Interviewer: This site on the bacterial 5'-nucleotidase SurE mixes acidic side chains with aromatic and aliphatic ones, many of them on loops. A binder has to cover nonpolar surface while compensating any polar groups it takes out of water.

The target sequence is: MRILVVNDDGIEAAGIIRLAALAKEFGEVWVVAPDAQCSAMSQRITVRGELQLRKRADFPVEGVEAYSLSGTPADCVKVAVEYLMKDQLPDIVFSGINKGYNVGYEIAYSGTVGATWEAISKGIRAIAFSVDMEEDYAVTQAHWSEVTRELLTKDITSHEIWNVNFPGCSLEDYKGIQWDAVPAKTQYFLDHYDAEEISEDCRRLTLAGIPITEAPAGTDISALMDGYISVSKIQSTIYKTSNH

The starting design, a 94-residue minibinder, is: SENEAFARKMRRALHQVKYLFGRDKDNAQALKFLKKHAEEFLKQLEEKLAANEDLTEEEIAELKDLIARMKALIERIAARIEELEAEEAAEAGN

How do they meet?

Designer: Mainly through the binder's first helix. Every structure and effect here is computed from predictions of the interface, and none is measured. Each candidate is made from the running best and compared with it.

Interviewer: What does K18R do in that helix?

Designer: The binder's Lys18 forms salt bridges with the target's Asp132, Glu134 and Asp136, and hydrogen-bonds to the Gly168 backbone. The mutation is a predicted loss. Arginine keeps only the backbone bond, which suggests that its broader tip fits this acidic cluster poorly despite the matching charge.

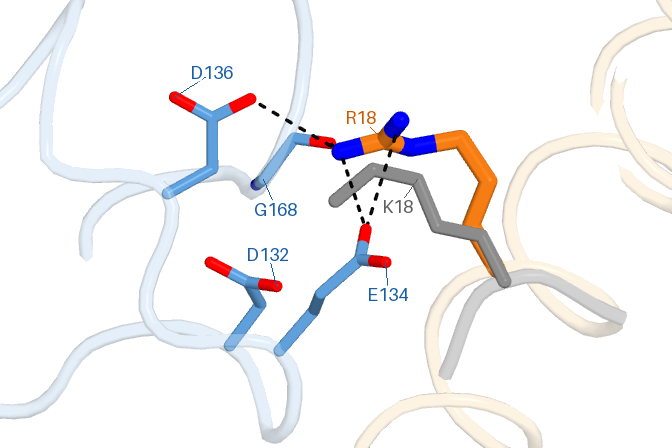
K18R is shown with target Asp132, Glu134, Asp136 and Gly168, with the old side chain gray, the new one orange and target residues blue. Here and below, any dashes link polar atoms that lie close in one sampled model; some don't hold up in repeat predictions, and the text doesn't count them.

Interviewer: And R8N, earlier in the helix?

Designer: Arg8 pairs with the target's Asp226, and replacing it brings a predicted loss. Asparagine finds no lasting partner, probably because it is short and neutral. The binder's Gln16 also loses contact with target Thr213.

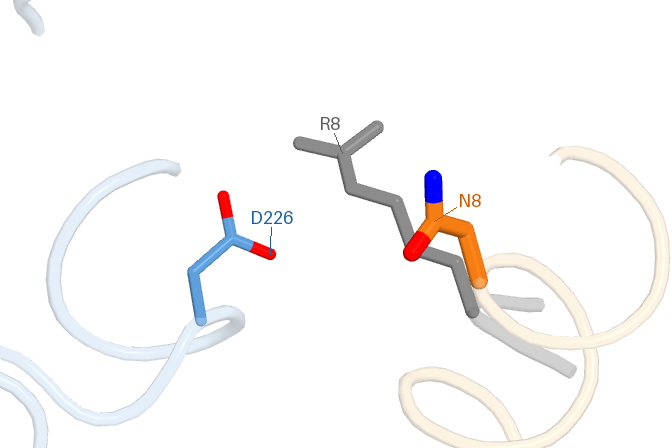
R8N is shown beside target Asp226.

Interviewer: What about Q44K, in the second helix?

Designer: Gln44 has no consistent contact with the target, and the prediction is essentially unchanged. Lysine makes none either, so the starting design remains the running best.

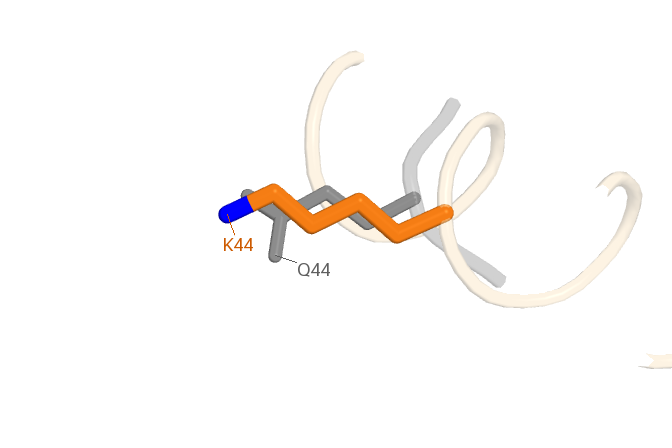
Q44K is shown with no target residue near enough to draw.

Interviewer: How does R12I fare in the first helix?

Designer: Arg12 forms salt bridges with target Glu214 and Asp226, hydrogen-bonds to Ser222 and the Thr213 backbone, and lies against Met225. The result is a predicted gain, and R12I is carried forward. The binder shifts, settling Ile12 against target Ile212, Thr213, Glu214 and Met225. Binder Arg8 picks up the bond to Ser222, Gln16 trades a backbone bond at target Pro211 for one at Tyr188, and binder His15 leaves target Tyr101. A compact nonpolar group may seat the helix better than exposed charge pairs do.

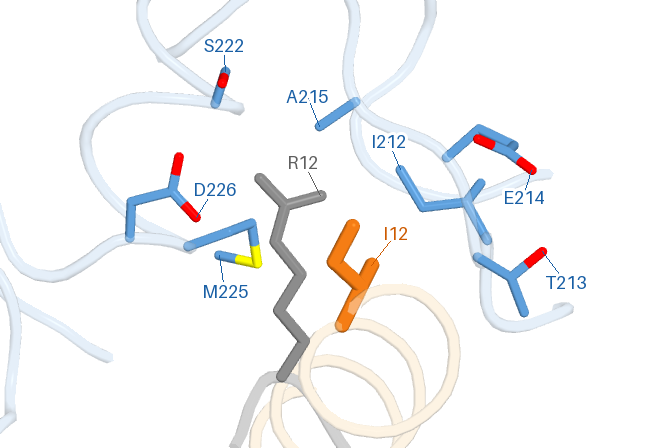
R12I is shown with target Ile212, Thr213, Glu214, Ser222, Met225 and Asp226.

Interviewer: One turn along, what happens with H15R?

Designer: His15 now rests on target Met225. This candidate suffers a large predicted loss, and its placement on the target is unreliable. A long, charged side chain may be hard to accommodate here, but there are no trustworthy contacts to confirm that.

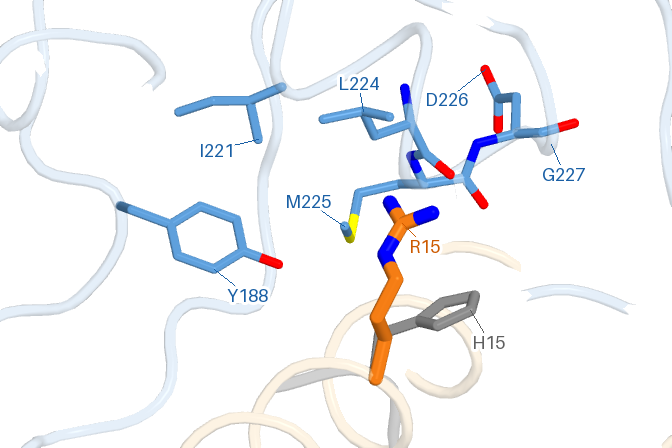
H15R is laid onto the earlier design's pose, near target Tyr188, Ile221, Leu224, Met225 and Asp226.

Interviewer: What comes of L20I?

Designer: Leu20, also in the first helix, touches target Phe189, Gly209 and Pro211. There is no appreciable predicted change, and the mutation is set aside. Isoleucine meets the same partners, while binder Val17 gains contact with Pro211. Either isomer seems to fit.

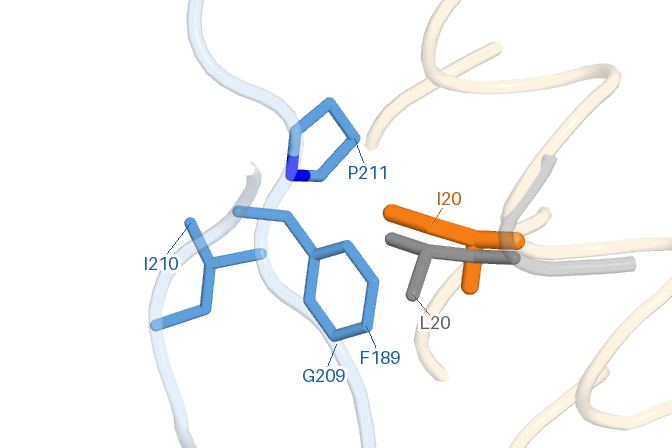
L20I is shown with target Phe189, Gly209, Ile210 and Pro211.

Interviewer: And K9E, Q16M and H37F together?

Designer: Lys9 touches target Thr213. Gln16 hydrogen-bonds to the target backbone at Tyr188 and Ile212 and, like His37 of the second helix, lies against target Pro211. The combination gives a large predicted loss, with no dependable binding arrangement. Methionine cannot make glutamine's side-chain hydrogen bonds, but the blame cannot be assigned to any single mutation.

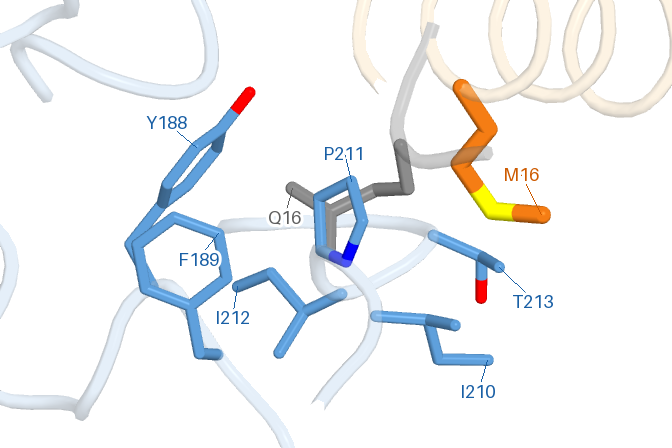
Q16M is shown with target Tyr188, Phe189, Pro211, Ile212 and Thr213.

Interviewer: What does Q16W do alone?

Designer: It replaces that same glutamine, with its bonds to the Tyr188 and Ile212 backbone. The prediction stays about level, so Gln16 remains. Tryptophan spreads across target Tyr101, Tyr188, Pro211, Ile212 and Met225, and neighboring contacts rearrange. Wider nonpolar coverage plausibly offsets the missing bonds.

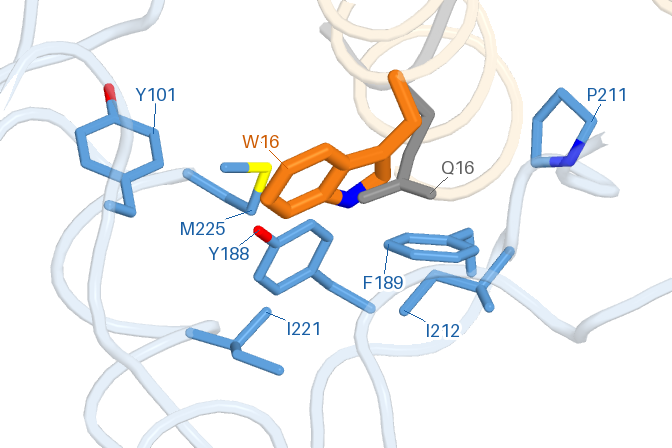
Q16W is shown with target Tyr101, Tyr188, Pro211, Ile212 and Met225.

Interviewer: How about F33N, in the second helix?

Designer: Phe33 covers the target's strand residues His192, Ala208, Gly209 and Ile210. A predicted loss follows. Asparagine only grazes target Asp194, and new contacts elsewhere apparently cannot make up for uncovering the surface beneath the ring.

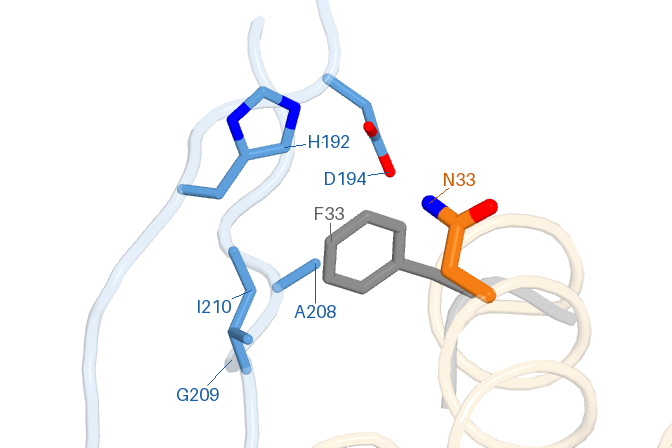
F33N is shown with target His192, Asp194, Ala208, Gly209 and Ile210.

Interviewer: Back in the first helix, what about Y19L?

Designer: Tyr19 sits among target Gly100, Tyr101, Met133, Tyr188 and Phe189, and hydrogen-bonds to the Tyr101 backbone. The predicted loss is large. Leucine reaches only Tyr188 and Phe189, so nonpolar character alone seems insufficient without tyrosine's length and hydroxyl.

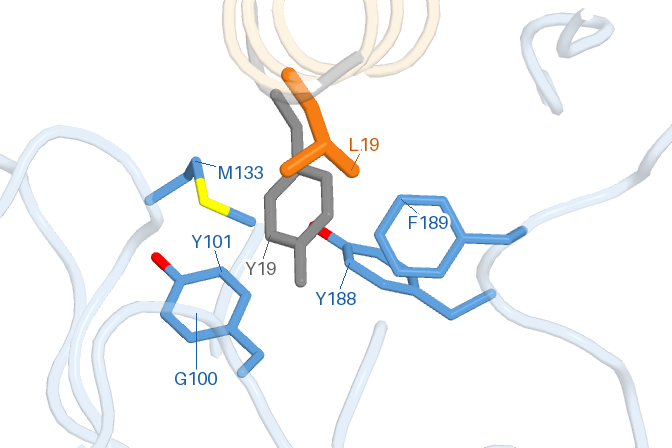
Y19L is shown with target Gly100, Tyr101, Met133, Tyr188 and Phe189.

Interviewer: What happens when L20I, G22A and D24F are combined?

Designer: Leu20 contacts target Phe189, Gly209 and Pro211. Near the helix's end, Gly22 just brushes target Met133, and Asp24 skims target Ala208 and Gly209. This is a predicted gain, and all three enter the running best. Ile20 keeps the same partners, Ala22 meets target Met133 and Glu134, and Phe24 lies against target Phe189, Leu207 and Ala208. Since L20I alone is neutral, the added nonpolar contact at 22 and 24 is the likely cause, though their shares cannot be separated.

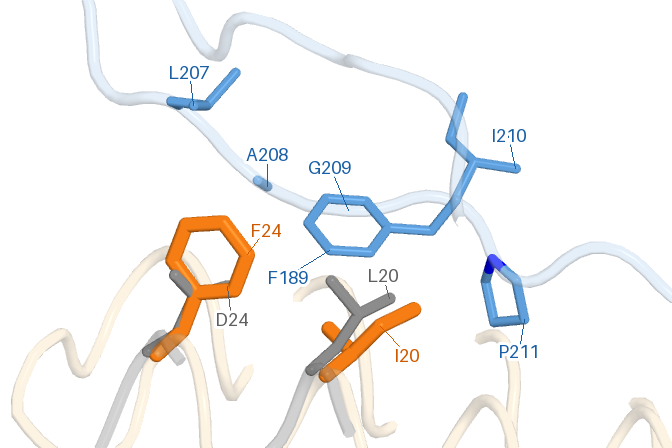
L20I and D24F are shown with target Phe189, Leu207, Ala208, Gly209 and Pro211.

Interviewer: How does K18R behave in this background?

Designer: Here Lys18 lies along target Glu134 and forms a salt bridge with it. The candidate shows a large predicted loss. Arginine still touches Glu134 but loses the bridge, again suggesting that the geometry of the charge matters.

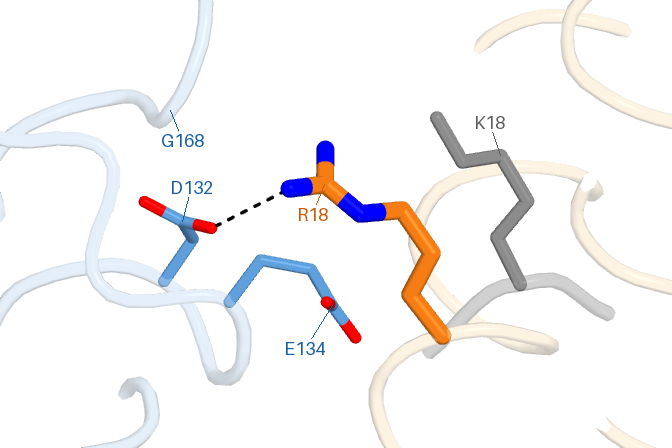
K18R is shown with target Asp132, Glu134 and Gly168.

Interviewer: And I12M?

Designer: Ile12 sits against target Thr213 and Met225. Methionine causes a large predicted loss and leaves the binder's position uncertain. With arginine also inferior here, the position may prefer a short, branched side chain to a long, flexible one.

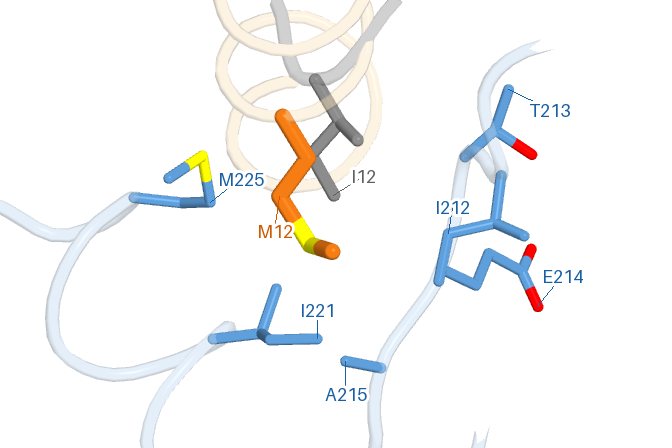
I12M is shown with target Ile212, Thr213, Glu214 and Met225.

Interviewer: What is the effect of Y19W?

Designer: Tyr19 bonds to the target's Tyr101 backbone and contacts Tyr101, Asp132, Met133, Tyr188 and Phe189. A large predicted loss results. Tryptophan touches all of these and Gly100, but lacks the hydrogen bond, and binder Arg23 loses target Met133. Leucine lacks that bond too, which points to the hydroxyl as important.

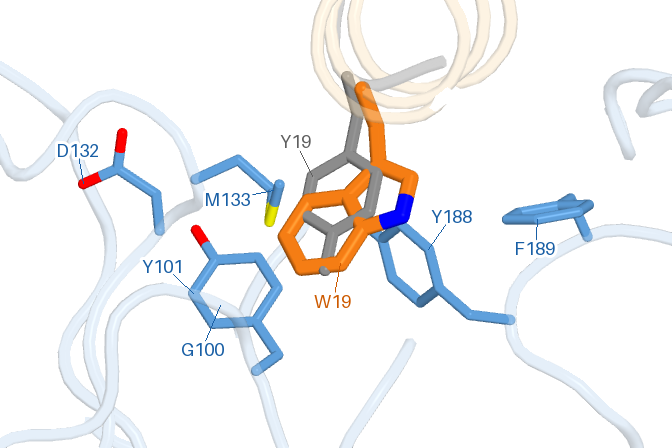
Y19W is shown with target Gly100, Tyr101, Asp132, Met133, Tyr188 and Phe189.

Interviewer: What about R23Y, a turn further on?

Designer: Arg23 leans on target Met133 and Phe189. Tyrosine yields a predicted gain and is carried forward. Its partners are the same, so the contacts alone do not explain the gain. A neutral, rigid ring may suit these nonpolar neighbors better than a flexible cation.

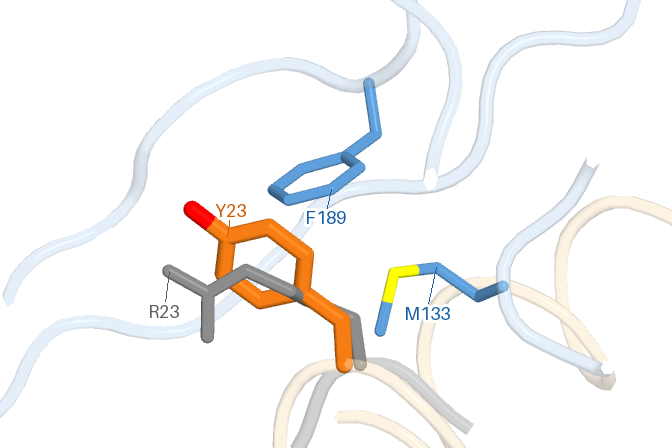
R23Y is shown with target Met133 and Phe189.

Interviewer: Next door, how does F24L do?

Designer: Phe24 spans target Phe189, Leu207 and Ala208. The swap produces a predicted loss. Leucine retains only Ala208, and is presumably too small to bridge the patch.

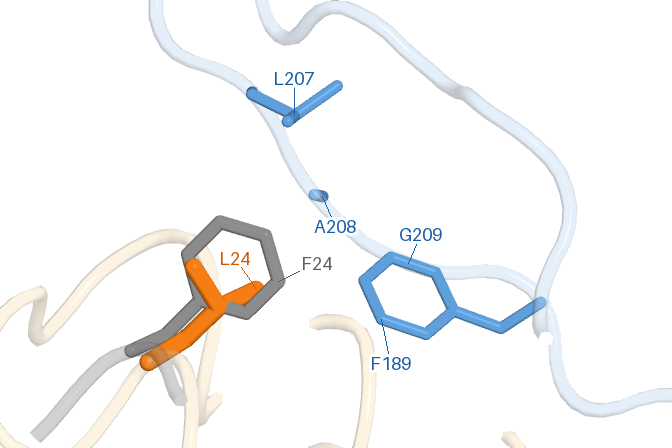
F24L is shown with target Phe189, Leu207, Ala208 and Gly209.

Interviewer: And F33D?

Designer: Phe33 still covers target His192, Ala208, Gly209 and Ile210. This mutation brings a large predicted loss. Aspartate gives up that coverage and puts a negative charge near target Asp194. Repulsion could explain why it costs more than asparagine, although the backgrounds differ.

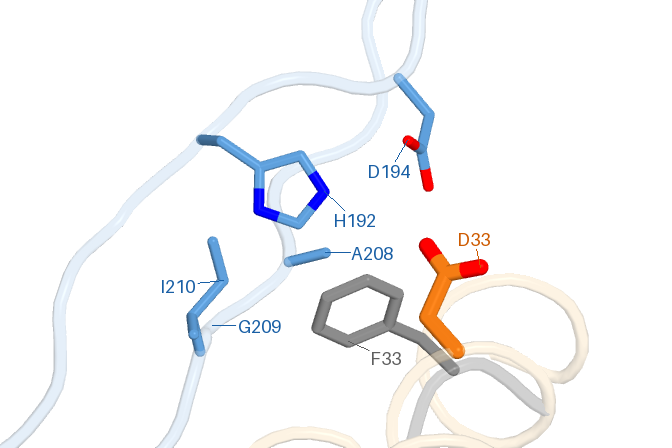
F33D is shown with target His192, Asp194, Ala208, Gly209 and Ile210.

Interviewer: What does Q16V do?

Designer: Gln16 touches target Tyr188, Pro211 and Ile212, with its bonds to the Tyr188 and Ile212 backbone intact. The outcome is a large predicted loss. Valine keeps the neighbors without the bonds, and binder Tyr19 loses its own bond to target Tyr101. Unlike tryptophan, valine probably offers too little surface to compensate.

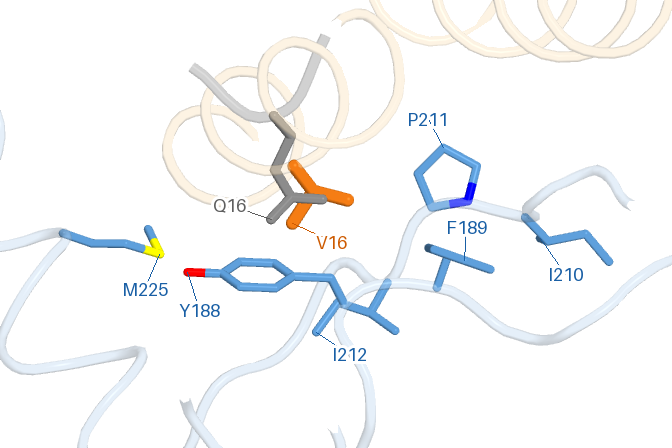
Q16V is shown with target Tyr188, Phe189, Pro211, Ile212 and Met225.

Interviewer: Which candidate is best overall?

Designer: The one carrying R12I, L20I, G22A, R23Y and D24F. It represents a large predicted gain over the start, with a confidently modelled interface.

Its sequence is: SENEAFARKMRIALHQVKYIFAYFKDNAQALKFLKKHAEEFLKQLEEKLAANEDLTEEEIAELKDLIARMKALIERIAARIEELEAEEAAEAGN

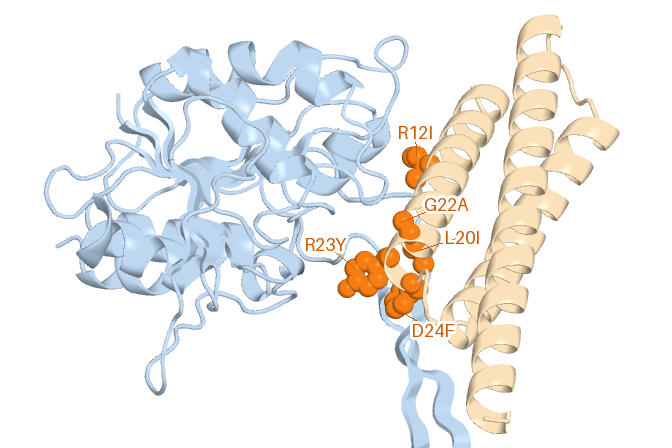
The whole final complex is shown with the target pale blue, the binder pale orange and the side chains that differ from the start as orange spheres.

Interviewer: So what does this target want from a binder?

Designer: The predictions favor a largely nonpolar helical face with a few well-placed polar groups. At its center, binder Tyr19 and Gln16 hydrogen-bond to the target's backbone, though tryptophan is tolerated at 16. Compact Ile12 suits target Thr213 and Met225, and either leucine or isoleucine serves at 20. Aromatic rings at 23 and 24, alongside Ala22, cover the region of target Met133, Phe189 and Leu207, while binder Phe33 covers the strands at His192 and Ala208. The binder's Arg8 and Lys18 supply positive charges for target Asp226 and Glu134.

The predictions disfavor long, flexible side chains at 12, arginine at 15 or 18, valine at 16, and removing the charge at 8. They also argue against giving up the tyrosine at 19, shrinking the ring at 24, or putting a small polar residue at 33, especially an acid beside target Asp194.